# Nanobody edits against an HPr family phosphocarrier protein

Target, an HPr family phosphocarrier protein: MRRSSRAPWRRRSRLPPDSPWRSCCRPLRRRVVPTSSELRVRLPEGVALHARPAGLFVKTAMSFQAQLTVQLDGKTANAKSILAVLALGASGGSDLTLIADGPDAAQALDALGACVAGLVE

Starting nanobody, numbered sequentially along the chain: ELQLVESGGGLVQAGGSLTVSCAASGRTFGIYVMAWSRQAPGKERELVAGINSRGKTHYADTVKGRFTISRDNAKNTLYLQMNSLKPEDTAMYYCAALRDSPDNPDKVPYYWGQGTQVTVSG

Every verdict on binding here, like every structure, is computed rather than measured.

## Around the target's A114 to G118

Candidate 1. Would G to I at position 50, with P to G at position 102, hurt how the nanobody sticks to the target?

Prediction: Yes, it should hurt badly. In the starting design, CDR2's G50 grazes the target's A117 and CDR3's P102 grazes its K59; the variant has no reliable pose. Isoleucine may crowd the helix, or glycine may loosen the loop.

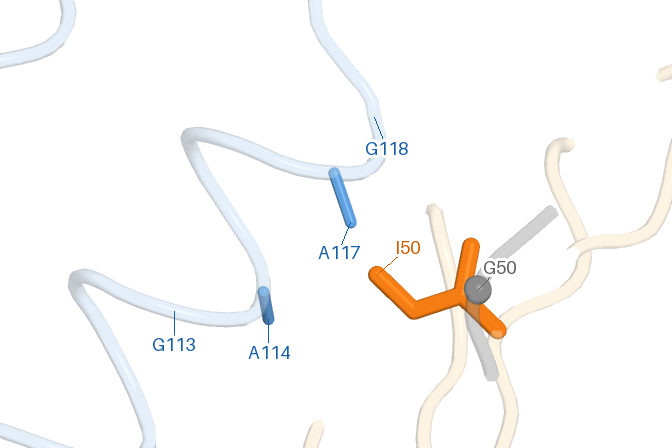
G to I at position 50 near the target's A114 and A117, with the old side chain gray, the new one orange and target residues blue. Throughout, dashed lines are the polar contacts of just the one model drawn; the description keeps to bonds found in a majority of the models.

Candidate 2. Would passing over A to S at position 35, with N to Q at position 52, mean missing a better binder?

Prediction: No, expected binding falls steeply. The binder's A35 rests on the target's A114 and its N52 on the target's G118, and the variant cannot be placed confidently. Such close fits may not tolerate added polarity or length.

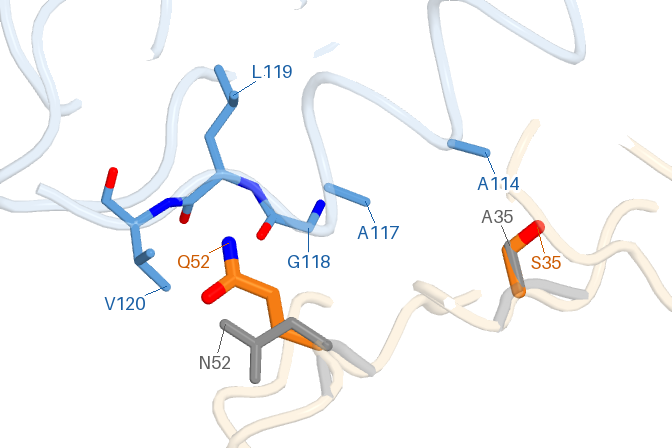
A to S at position 35 and N to Q at position 52, overlaid on the earlier pose near the target's A114 and G118.

Candidate 3. Does N to F at position 52 give the target a stronger partner?

Prediction: No, it is modelled as far weaker. Asparagine lies against the target's G118, whereas phenylalanine yields no dependable pose. Both replacements tried here are larger than asparagine, which suggests limited room.

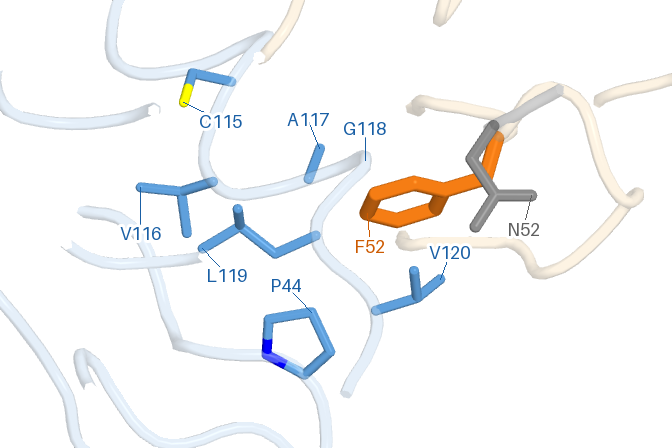
N to F at position 52, overlaid on the earlier pose near the target's A117, G118 and L119.

## The target's K59 and R42

Candidate 4. Would P to Y at position 102, with K to D at position 107, weaken binding?

Prediction: Yes, a large loss is expected. Both original residues skim the target's K59, and K107 also brushes its S63. These slight contacts do not explain why the pose becomes uncertain; CDR3 may change shape.

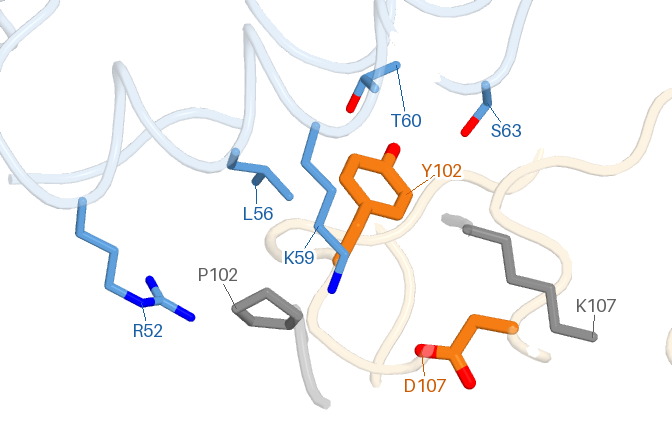
P to Y at position 102 and K to D at position 107, overlaid on the earlier pose near the target's K59 and S63.

Candidate 5. If H to E at position 58 is dropped from the panel, is a better binder lost?

Prediction: No, computed binding declines sharply. The binder's H58 hydrogen-bonds to the backbone of the target's R42 and leans on its A117. Glutamate gives no convincing pose, perhaps because this spot suits a ring better than a flexible, charged chain.

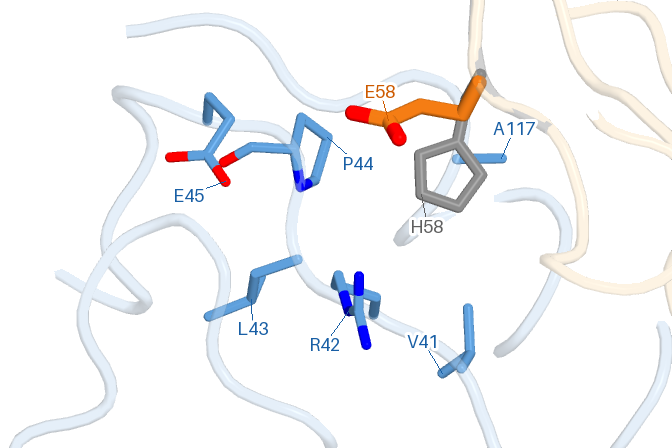
H to E at position 58, overlaid on the earlier pose near the target's R42 and A117.

## The target's D110 to G118 helix, and L56

Candidate 6. Does V to L at position 33 make a stronger partner than the working design?

Prediction: No, it should be much weaker. CDR1's V33 sits against the target's G118, and leucine leaves the pose unresolved. Both are hydrophobic, so shape is the likelier cause: leucine branches farther from the backbone.

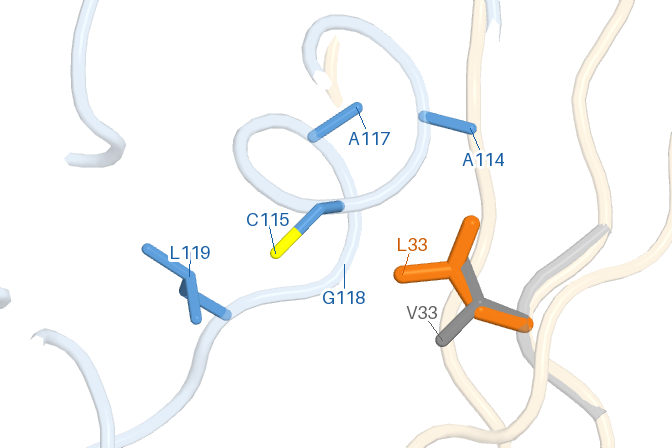
V to L at position 33, overlaid on the earlier pose near the target's A114 and G118.

Candidate 7. Would G to P at position 50, with Y to N at position 110, hurt the nanobody's grip?

Prediction: Yes, it is predicted to suffer greatly. The binder's Y110 covers the target's D110 and A111, while G50 just reaches the target's A117. No trustworthy pose remains. Asparagine gives up the ring's surface and proline may distort the backbone, so either could be responsible.

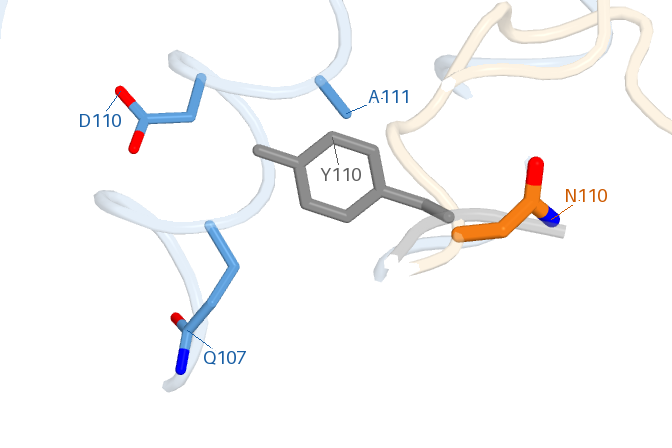
Y to N at position 110, overlaid on the earlier pose near the target's Q107, D110 and A111.

Candidate 8. Would leaving out R to L at position 99 mean missing a better binder?

Prediction: No, modelled binding is far poorer. The binder's R99 only grazes the target's L56, yet the variant has no reliable pose. The contacts leave this unexplained.

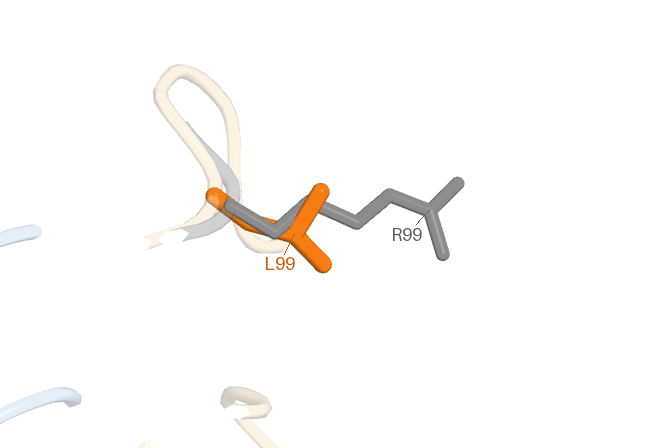
R to L at position 99, overlaid on the earlier pose, with no target residue close enough to draw.

Candidate 9. Does G to M at position 50 offer the target a stronger partner?

Prediction: No, a far weaker one is expected. Glycine's light touch on the target's A117 gives way to an uncertain pose. Candidates with isoleucine, proline and methionine here all fare poorly, suggesting little space for a side chain. The start remains the working design.

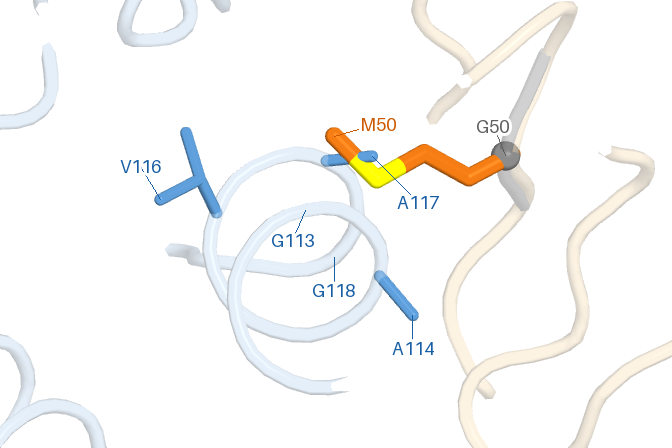
G to M at position 50, overlaid on the earlier pose near the target's G113, A114 and A117.

## The CDRs across the target's helices and strand

Candidate 10. Would R to Q at position 99, with N to D at position 104, hurt binding?

Prediction: No, it should help, and both edits enter the working design. The pose shifts. The binder's Q99 makes no steady contact where arginine grazed the target's L56, and D104 keeps asparagine's backbone hydrogen bond to the target's K59. A more negative loop may suit the target's basic R52 and K59. Neither edit can be credited alone, though, and removing the charge with leucine did not help.

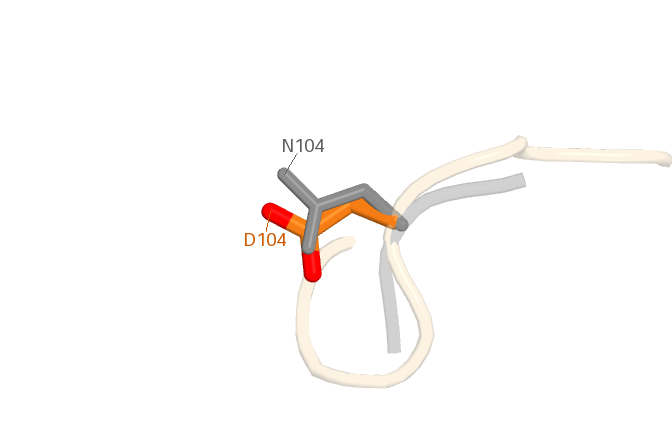
N to D at position 104, with the old binder overlaid on the new pose and no target residue close enough to draw.

Candidate 11. Would skipping V to I at position 33, with H to Y at position 58, mean missing a better binder?

Prediction: Yes, computed binding improves, and both edits are kept. The binder's I33 still meets the target's G118 and, unlike leucine, shares valine's branching near the backbone. Y58 retains histidine's hydrogen bond and its contacts with the target's R42 and A117, while trading the target's P44 for V41. The larger ring may fit the strand better, but the edits' contributions cannot be separated. The binder's L98 loses contact with the target's A114.

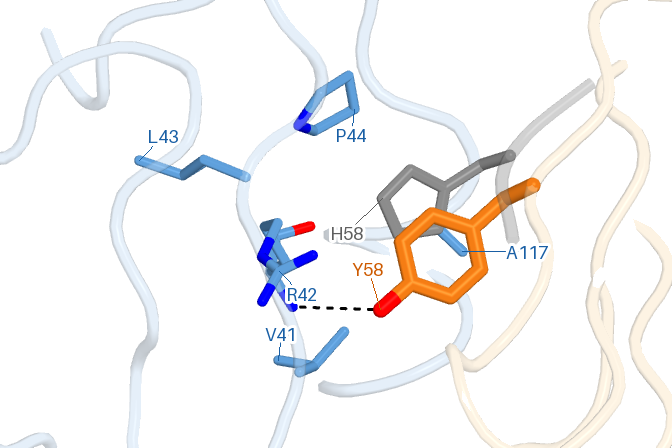
H to Y at position 58, near the target's V41, R42 and A117.

Candidate 12. Does L to N at position 98, with D to G at position 104, make a stronger partner?

Prediction: No, it is modelled as much weaker. The binder's L98 presses on the target's C115, and D104 bonds through its backbone to the target's K59. The variant lacks a credible pose, perhaps because asparagine spoils a hydrophobic contact or glycine makes CDR3 too flexible.

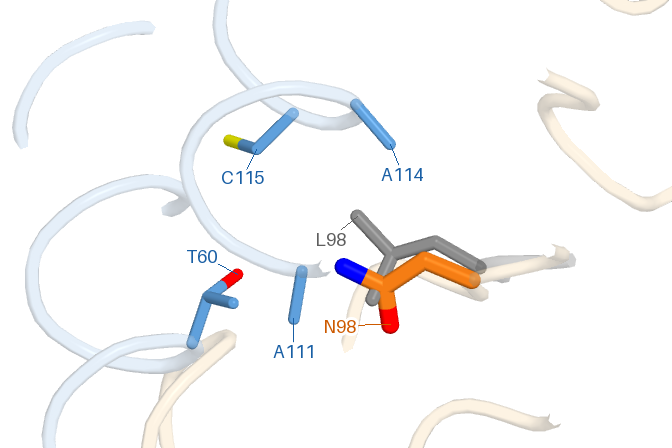
L to N at position 98, overlaid on the earlier pose near the target's T60, A114 and C115.

Candidate 13. Would Y to F at position 110 hurt how the nanobody sticks?

Prediction: No, it should help, and the working design takes it on. Phenylalanine keeps tyrosine's contacts with the target's F64, D110 and A111 and adds Q107. The binder's I33 and L98 now reach the target's A114, and its W112 reaches the target's A106. Only a hydroxyl is removed, which may let the surfaces settle closer.

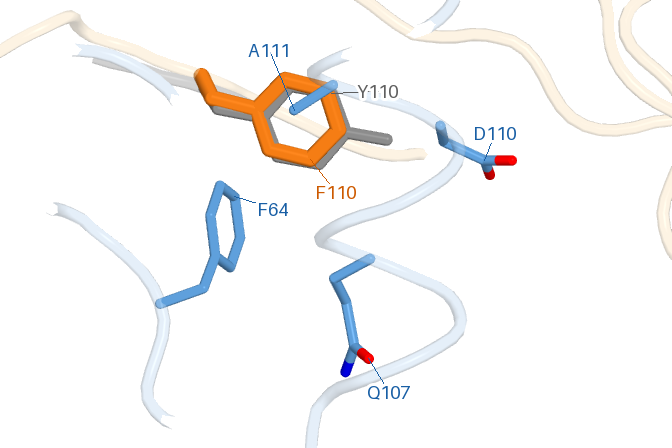
Y to F at position 110, near the target's F64, Q107, D110 and A111.

Candidate 14. Would setting aside L to I at position 98, with S to G at position 101, forfeit a better binder?

Prediction: No, expected binding drops heavily. Isoleucine retains leucine's contacts with the target's T60, A114 and C115 and adds A111. However, serine's hydrogen bond to the target's R52 disappears, leaving glycine to brush its L56, and the binder's D104 loses its backbone bond to the target's K59. These losses may outweigh the extra packing.

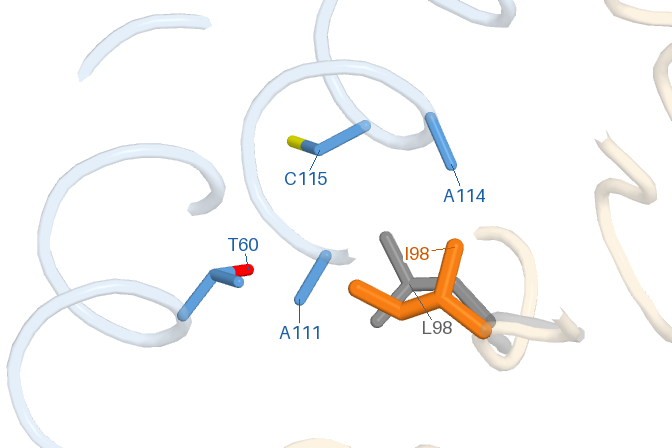
L to I at position 98, near the target's T60, A111, A114 and C115.

Candidate 15. Does Y to K at position 58, with S to D at position 101, give the target a stronger partner?

Prediction: No, a far weaker one is predicted. Lysine still touches the target's A117 but loses its V41 and R42, hydrogen bond included. Aspartate, despite its complementary charge, only skims the target's R52, which serine bonded. The binder's W112 also loses the target's A106 and its bond to the target's D110. Separating the like charges of binder E44 and target E38 apparently cannot compensate.

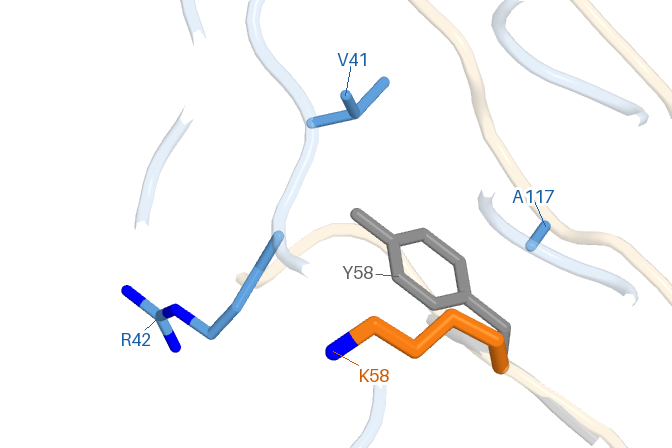
Y to K at position 58, near the target's V41, R42 and A117.

## The whole interface

Candidate 13 is best overall, with predicted binding far better than the start's. It carries the edited residues I33, Y58, Q99, D104 and F110.

Its sequence: ELQLVESGGGLVQAGGSLTVSCAASGRTFGIYIMAWSRQAPGKERELVAGINSRGKTYYADTVKGRFTISRDNAKNTLYLQMNSLKPEDTAMYYCAALQDSPDDPDKVPFYWGQGTQVTVSG

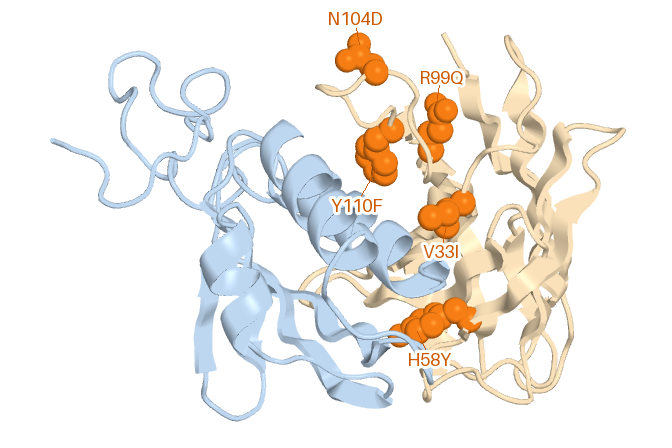
The final complex, with the target pale blue, the binder pale orange and side chains that differ from the start as orange spheres.

The predictions favor closely fitted hydrophobic side chains along the target's A106 to G118 helix: the binder's I33, A35, L98, F110 and W112, alongside glycine at 50 and asparagine at 52. Against the target's V41 and R42, they favor a hydrogen-bonding ring at binder position 58.

Polar contacts surround this core. The binder's S101 bonds to the target's R52, and its D104 backbone to the target's K59. The binder's R45 and D61, never edited, form salt bridges with the target's D110 and R42 respectively.

On the binder, the predictions disfavor bulk at 50 or 52, leucine at 33 or 99, and flexible charged side chains at 58. Less certainly, because the edits came in pairs, they also disfavor polar replacements at 35, 98 or 110, new glycines in CDR3, and giving up serine at 101.